The target is a gamma-glutamylcyclotransferase family protein from Salinisphaera shabanensis.

Target, whose residues carry no prefix: MHQVFVYGTLRPGGRNHHFMATATHLGAYTTPAAFTLLDTGPYPAALDEGKTALVGDVFTVDDDTFAALDRLEDYPVHYTRRKLATDYGDAWVYLWIAAQDPTWPVIDHGDWCRHMREHSDNS

Starting antibody Fv, numbered sequentially along its heavy (H:) and light (L:) chains: VH: QVQLKQSGAELMKPGASVKISCKATGYNFILNPVEWVKQRPGHGLEWIGEIAPGVGQTNYNEKFKGKATLTADTSSNTAYMQLSSLTSEDSAVYYCARFVVFPGGRPGHIAIDFWGQGTSVTVSS VL: DIQLTQSPASLSASVGETVTITCRASGNIGGWLAWYQQKQGKSPQLLVYNANNLLDGVPSRFSGSGSGTQYSLKINSLQPEDFGNYYCQHDYGNRVTFGGGTKLELK

Here is the predicted structure of the unmutated complex.
């Protein structure tokens, strides 16, 4: 079993939440203000630097689900992962390490799901 | 072997409702979304929406909100689409299909790899 | 919303010819594009995913290419079984979009 912190499309209501079908939702969590959250269009990319707190959720997943998440994130090519302390214990977080597009907007409030709701009517 | 078997053709009156079934075999139904697609002659393929059976989450094309309702029964590995308030515009072939993640490439690398045989719905005027 | 415009809408060609079908997106889709073949009376079948990855079992005479807003499906040395309809498809966040289709007919 692994704990994962998700801040993007894997969150409840997100496009890829189906990957979490056998996972246990531990709860919502907001990280320290230590990241940058970028809008790549179809999904967010968090950088392991900056001043933004990431809004997300913590799940417990089995080995099969964890392997599926690595494939979804194209680990270790586009995303890397590391342990992050949370209120639920240490959890893995996926962090962008591939080339960045300078046109990607910054999501200053750190909440991908809110960002998608606010921008779906204007796209 | 992966299969998506849909219920048979339907002849319906305007104003009625119809429910189409899509039974999945040969893969883990709870882990893979089921997509629904409409095809009218001369109009190509049009995405209706999807359901993630394991979590019960639905996602609809805005055009079909209020028209289509997607459900799933994980005990029988069957997805359903109900169409309400039928009109002649609803006469089409309807497909269920499966999204999967493919190895290698970009994050979120998914596509539809298997399609049901289609269900013809004809709404008489 | 991303719109996908396929061209041409229809195309006549002979066995042995090489053809190219195009799909233009109204915005950058980052290579998240699939191609499907649909023969008359049959369900669509996946040919290409992620713009340029050929599905196992699809003949190597098919190839996909493109980036950004412009994508193509090329069929080298057409065979009799290649005639039918072709659709591009994009999955972008919470929306799936298909192109309008291209009908490939025997000349």
């Amino acid at each position: 079993m692994h704990q994962v912190f998700v801040y993007g499309t894997l969150r409840p209501g997100g496009r890829n939440h189906h990957f979490m079908a056998t996972a246990t939702h531990l709860g919502a969590y907001t990280t320290p203000a230590a990241f940058t959250l970028l809008d790549t269009g179809p999904y967010p990319a968090a950088l392991d630097e900056g001043k933004t707190a990431l809004v997300g959720d913590v799940f417990t997943v089995d080995d099969d689900t964890f392997a599926a998440l690595d494939r979804l994130e194209d680990y270790p090519v586009h995303y890397t992962r590391r342990k992050l302390a949370t209120d639920y214990g240490d959890a893995w977080v996926y962090l962008w390490i591939a080339a960045q597009d300078p046109t990607w907007p910054v999501i200053d409030h750190g909440d991908w799901c809110r960002h998608m709701r606010e921008h779906s009517d204007n796209s | 072997q992966v299969q998506l078997k849909q219920s048979g053709a339907e002849l319906m009156k305007p104003g009625a409702s119809v429910k189409i079934s899509c039974k999945a075999t040969g893969y883990n139904f709870i882990l893979n979304p089921v997509e629904w697609v409409k095809q009218r002659p001369g109009h190509g393929l049009e995405w209706i929406g999807e359901i993630a059976p394991g979590v019960g989450q639905t996602n609809y094309n805005e055009k079909f909100k209020g028209k289509a309702t997607l459900t799933a029964d994980t005990s029988s590995n069957t997805a359903y689409m109900q169409l309400s308030s039928l009109t002649s515009e609803d006469s089409a072939v309807y497909y269920c299909a499966r999204f999967v993640v493919f190895p290698g490439g970009r994050p979120g690398h998914i596509a539809i790899d298997f399609w049901g045989q289609g269900t013809s719905v004809t709404v008489s005027s | 919303d991303i719109q996908l415009t396929q061209s041409p809408a229809s195309l006549s060609a002979s066995v042995g010819e090489t053809v190219t079908i195009t799909c233009r997106a109204s915005g950058n889709i980052g290579g998240w594009l699939a191609w499907y073949q649909q023969k008359q009376g049959k369900s669509p079948q996946l040919l290409v995913y992620n713009a340029n990855n050929l599905l196992d079992g699809v003949p190597s005479r098919f190839s996909g290419s493109g980036s950004g807003t412009q994508y193509s499906l090329k069929i080298n040395s057409l065979q009799p079984e290649d005639f039918g309809n072709y659709y591009c498809q994009h999955d972008y966040g919470n929306r799936v979009t298909f192109g309008g289709g291209t009908k490939l007919e025997l000349k």

Every structure and binding outcome here is a computer prediction, not a measurement.

What happens if we change E to L at position H:50, Y to W at L:92 and N to S at L:94? H:E50 forms a salt bridge with target R15, L:Y92 lies against G41 and P42, and L:N94 grazes R15. Predicted affinity decreases sharply, and the variant cannot be placed reliably. Removing a negative charge beside arginine is a plausible cause, though the changes cannot be separated.

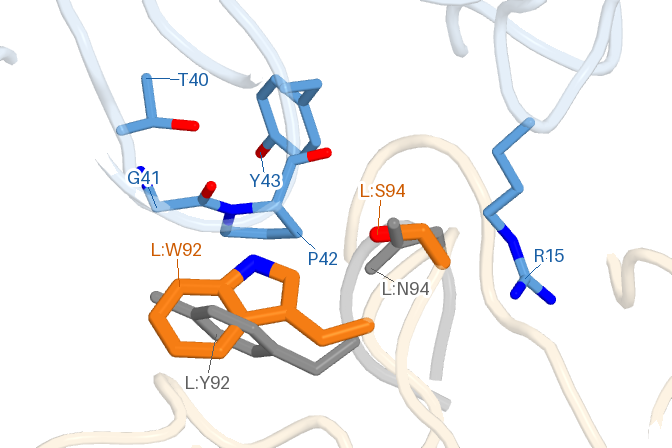
Y to W at L:92 and N to S at L:94 near R15 and P42, with old side chains gray, new ones orange and target residues blue. Each close-up shows one of several predicted models, with close polar atoms joined by dashes; some don't hold up in repeat predictions, and the text doesn't count them.

What about V to I at position H:55 with G to R at H:104? The valine rests on target H17 and A21, and the glycine brushes D74. Computed binding goes down. Isoleucine keeps the same partners and arginine finds no steady one, while H:Q57 loses its hydrogen bonds to the G13 and G14 backbone, which may explain the decline.

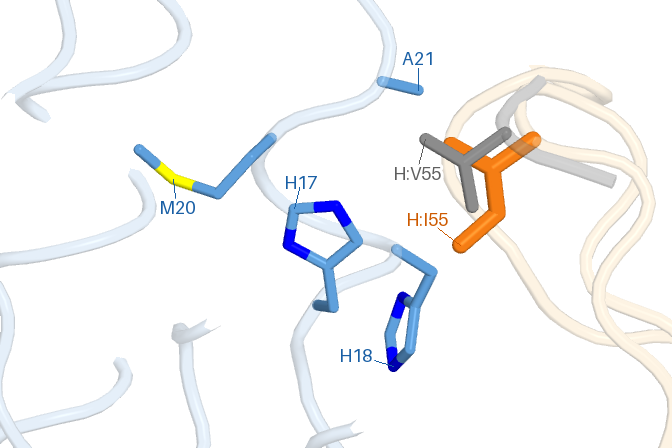
V to I at H:55, beside H17 and A21.

How does P to Y at position H:33 fare alongside G to A at H:105? The proline sits against target H18, and the glycine skims D74 and H78. The calculation strongly disfavors this pair, leaving no dependable pose. Tyrosine may be too bulky beside H18.

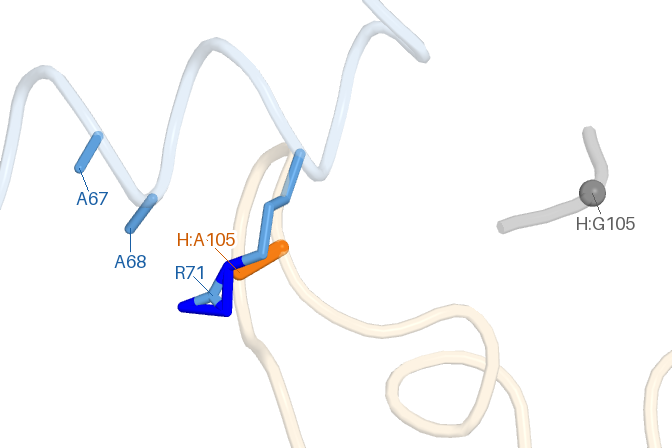
G to A at H:105, overlaid on the earlier pose near A67, A68 and R71.

And N to S at position H:28 with R to P at H:106? The asparagine has no stable partner, and the arginine only grazes target H78. Predicted affinity increases, so this variant replaces the start as the incumbent. Serine remains unengaged, proline lightly touches Y43 and H78, and H:G108 loses its backbone hydrogen bond to L72. These contacts do not explain the gain; perhaps proline stiffens CDR-H3.

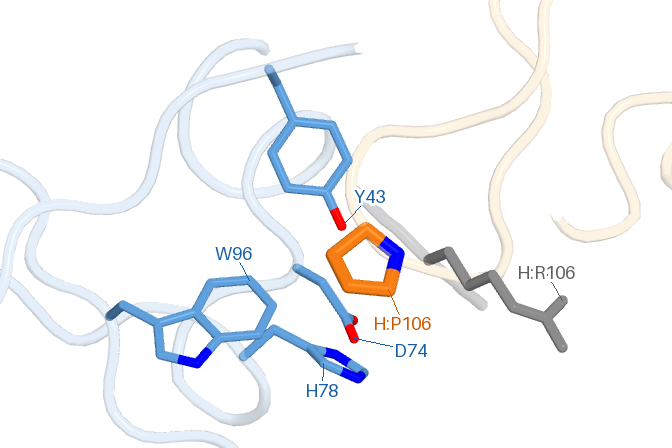
R to P at H:106, near Y43, D74 and H78.

What follows from L to F at position H:31, F to G at H:99 and Y to L at L:92? H:L31 brushes target H18 and A21, H:F99 brushes R15, and L:Y92 covers G41 and P42. The modelled interface improves, and all three changes carry forward. H:F31 lies on A21 and T22, its backbone hydrogen-bonding to H18, and H:I30 settles against A21. H:G99 has no lasting contact, while L:L92 retains P42. A better-seated CDR-H1 is a reasonable inference.

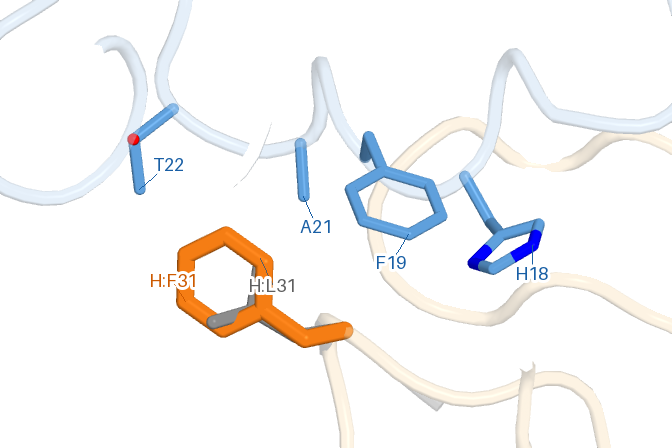
L to F at H:31, beside H18, A21 and T22.

What would you expect from V to M at position H:101 and P to W at H:107? The valine meets target F19; the proline meets Y43, L72 and Y79. The pair is predicted to weaken binding. Methionine keeps F19, but tryptophan holds only Y43, suggesting that the compact proline fits better.

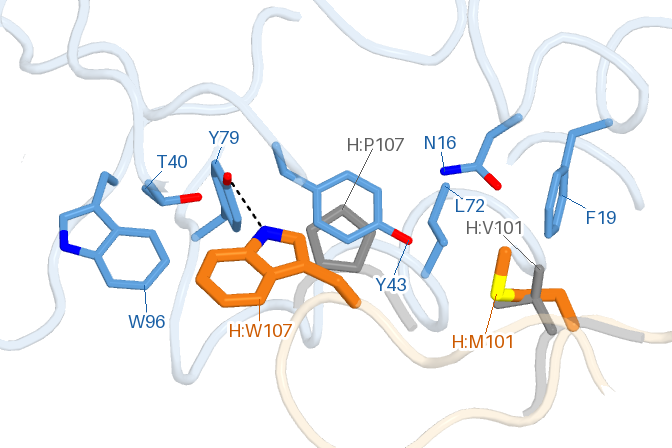
P to W at H:107 and V to M at H:101, among F19, Y43, L72 and Y79.

Where do F to Y at position H:31 and H to Q at H:109 take us? The phenylalanine engages target H18, A21 and T22, while the histidine has no steady partner. Computed binding is essentially unchanged, and the incumbent stays. Tyrosine adds a hydrogen bond to T22 and glutamine grazes P42, but L:W32 loses its packing there. The new bond may merely replace one with water.

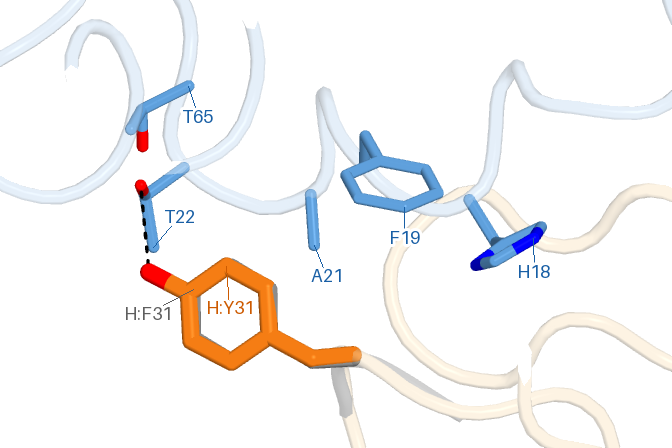
F to Y at H:31, near H18, A21 and T22.

Suppose we combine V to H at position H:55, P to W at H:107 and N to D at L:94? H:V55 contacts target H17 and A21, and H:P107 contacts Y43, L72 and Y79. L:N94 leans on R15 and hydrogen-bonds to the G13 backbone. The modelled interface deteriorates badly. Histidine adds M20, tryptophan trades Y79 for T9, N16 and E73, and aspartate loses the G13 bond and scarcely reaches R15. Touching more residues may not repay the cost of burying polar groups.

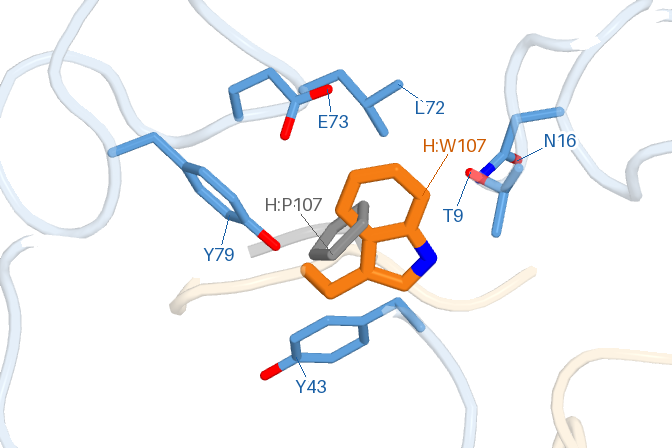
P to W at H:107, among T9, N16, Y43, L72 and E73.

What of A to D at position H:52, V to M at H:55 and P to W at H:106? The alanine abuts target H18, the valine H17 and A21, and the proline Y43 and H78. Computed binding goes down steeply, with no trustworthy pose to inspect. A buried charge or crowding could be responsible.

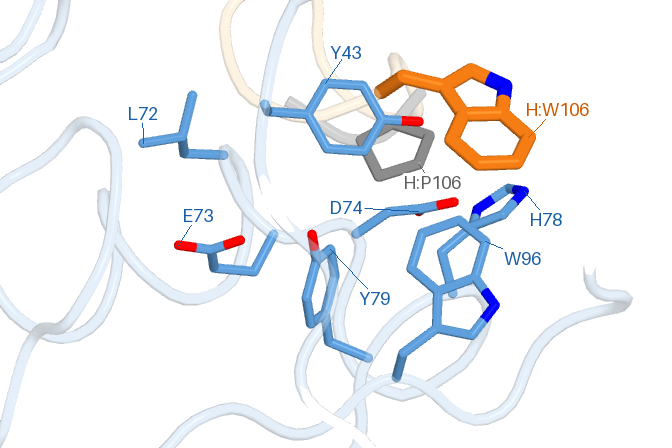
P to W at H:106, near Y43, D74 and H78.

Which way does binding move with L to Y at position L:92 and G to D at L:93? The leucine rests on target P42, and the glycine skims M116. The calculation favors this variant, which becomes the incumbent. The restored tyrosine keeps P42, and aspartate has no steady partner. Elsewhere, H:P106 gains E73 and D74, while H:V55 loses A21 and L:N94 its G13 bond. The local contacts offer no explanation, so a shift in seating may be involved.

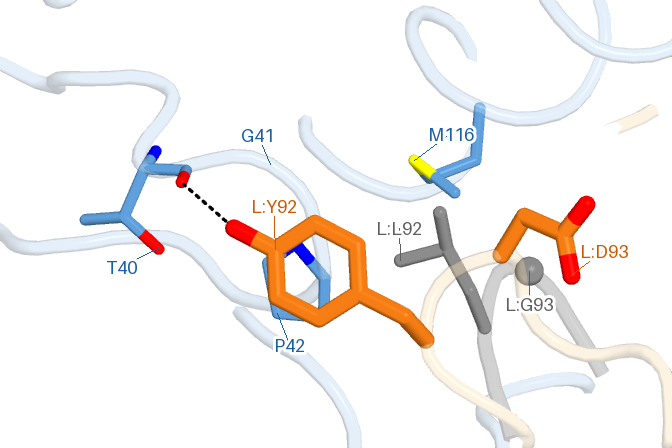
L to Y at L:92 and G to D at L:93, near P42 and M116.

How about P to K at position H:33, V to L at H:101 and Y to L at L:92? These residues touch target H18, F19 and P42, respectively. Predicted affinity decreases greatly. Those contacts survive, lysine hydrogen-bonds to the R15 backbone, and H:L101 adds L72. However, the H:E50 salt bridge, the H:F31 bond to H18 and the H:I30 contact with A21 disappear. As with tyrosine earlier, a large residue at H:33 may disturb its neighbors.

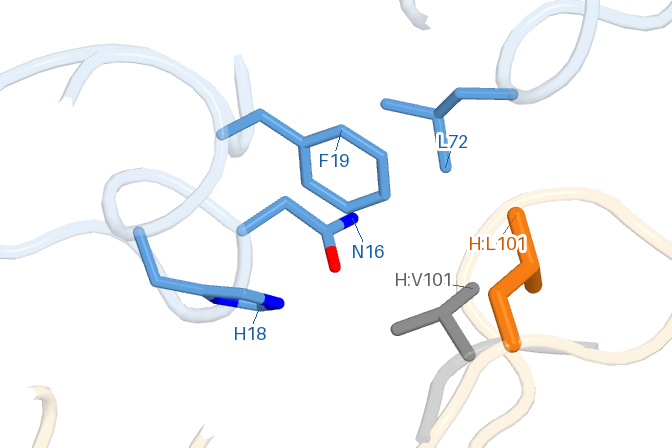
V to L at H:101, beside F19 and L72.

What comes of Y to H at position L:92 with V to Q at L:96? The tyrosine lies on target P42, and the valine grazes R15. The modelled interface deteriorates. Glutamine still grazes R15, but histidine leaves P42 and L:D91 loses its backbone hydrogen bond to R15. The smaller, more polar ring probably covers proline less well.

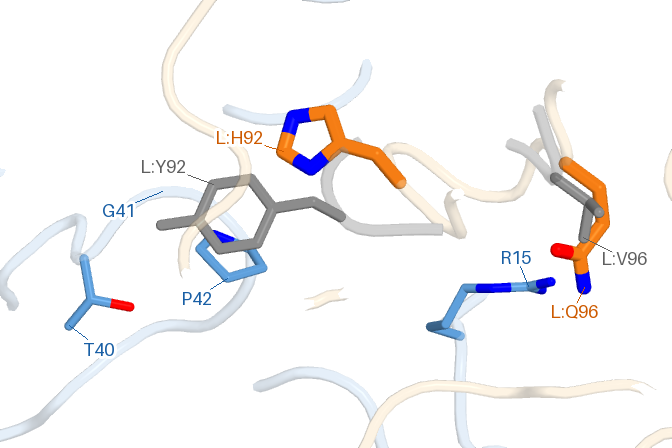
Y to H at L:92 and V to Q at L:96, near R15 and P42.

And if we change I to L at position H:30 and R to N at L:95? The isoleucine presses on target A21, and the arginine hydrogen-bonds to S120 and S123. Predicted affinity holds about level, so the incumbent remains. Leucine only brushes H18 and A21, and asparagine disengages, suggesting that the lost contacts contribute little.

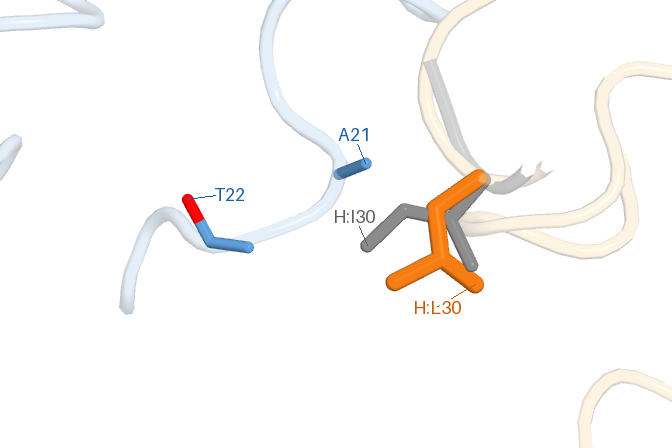
I to L at H:30, beside A21 and T22.

What if I to L at position H:30 comes with G to A at H:54 instead? The isoleucine sits on target A21, which the glycine just reaches. This pair is predicted to weaken binding severely. Leucine again makes only light contact, and alanine meets A21. H:P106 now rests on Y43 but loses its hydrogen bond there, along with E73 and D74. Since leucine is tolerated in the previous variant, suspicion falls on alanine: this turn may need glycine's backbone freedom.

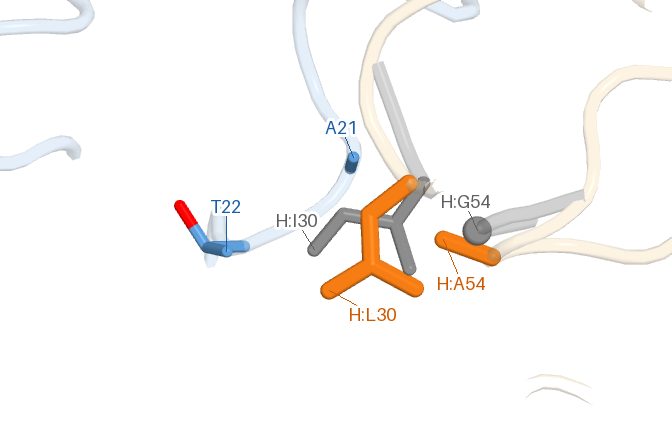
I to L at H:30 and G to A at H:54, beside A21 and T22.

How do I to A at position H:30 and V to Q at H:55 compare with the incumbent? The isoleucine contacts target A21, and the valine H17. Computed binding goes down. Glutamine adds A21 and a hydrogen bond to the H17 backbone, but alanine merely skims H18 and A21, and H:P106 again loses E73, D74 and its Y43 bond. Those losses may outweigh the gains.

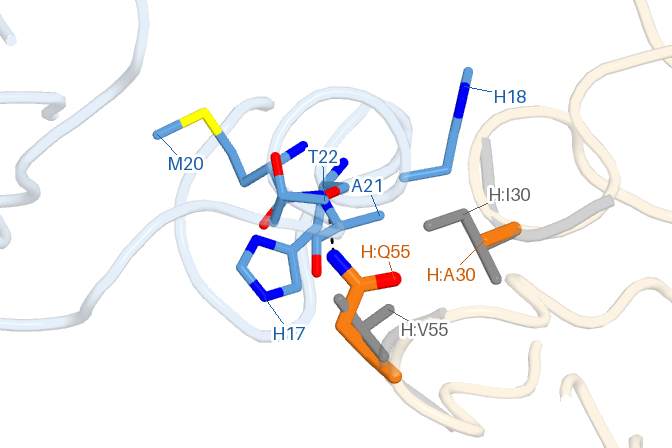
V to Q at H:55 and I to A at H:30, near H17, H18 and A21.

What does V to Q at position H:55 do together with I to Y at H:110? The valine rests on target H17, and the isoleucine brushes R15 and H18. The variant is heavily disfavored by the calculation. Glutamine again bonds to H17, while tyrosine lies against R15 and H18 and hydrogen-bonds to N16 and H18. Yet H:Q57 loses H17, and H:P106 loses E73 and D74. The added bulk may push the loops out of place.

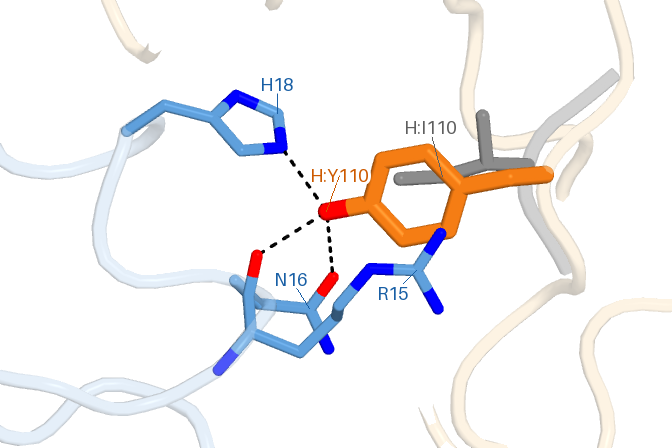
I to Y at H:110, beside R15, N16 and H18.

The best design overall is the incumbent carrying H:S28, H:F31, H:G99, H:P106 and L:D93, with predicted affinity far above the start: VH: QVQLKQSGAELMKPGASVKISCKATGYSFIFNPVEWVKQRPGHGLEWIGEIAPGVGQTNYNEKFKGKATLTADTSSNTAYMQLSSLTSEDSAVYYCARGVVFPGGPPGHIAIDFWGQGTSVTVSS VL: DIQLTQSPASLSASVGETVTITCRASGNIGGWLAWYQQKQGKSPQLLVYNANNLLDGVPSRFSGSGSGTQYSLKINSLQPEDFGNYYCQHDYDNRVTFGGGTKLELK

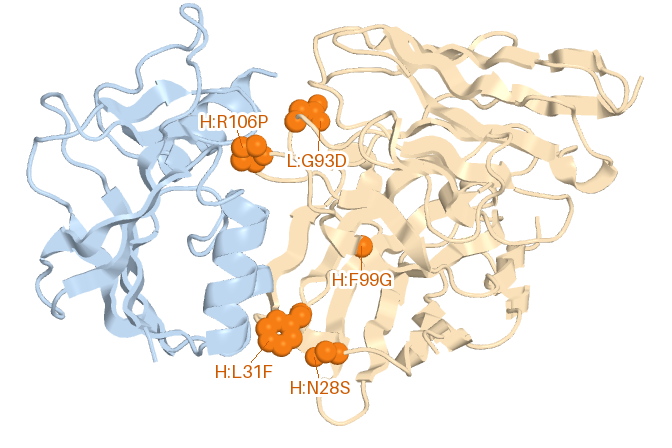
The final complex, with the target pale blue, the binder pale orange and side chains that differ from the start as orange spheres.

What, then, does this target want? The predictions favor acidic partners for R15 at H:E50 and L:D91, and an amide at H:Q57 to bond with the G13 and G14 backbone. Along the helix from H17, they favor compact nonpolar residues at H:P33, H:A52, H:V55 and H:V101, with an aromatic ring at H:31 over A21 and T22. Prolines at H:106 and H:107 suit the patch around Y43, L72 and H78, while L:W32 and tyrosine or leucine at L:92 cover P42.

The calculation disfavors variants that enlarge H:33, H:52, H:54, H:55 or H:107, or that cost R15 a salt bridge, even where new contacts appear. Because the changes always come in groups, each preference for a single position remains an inference.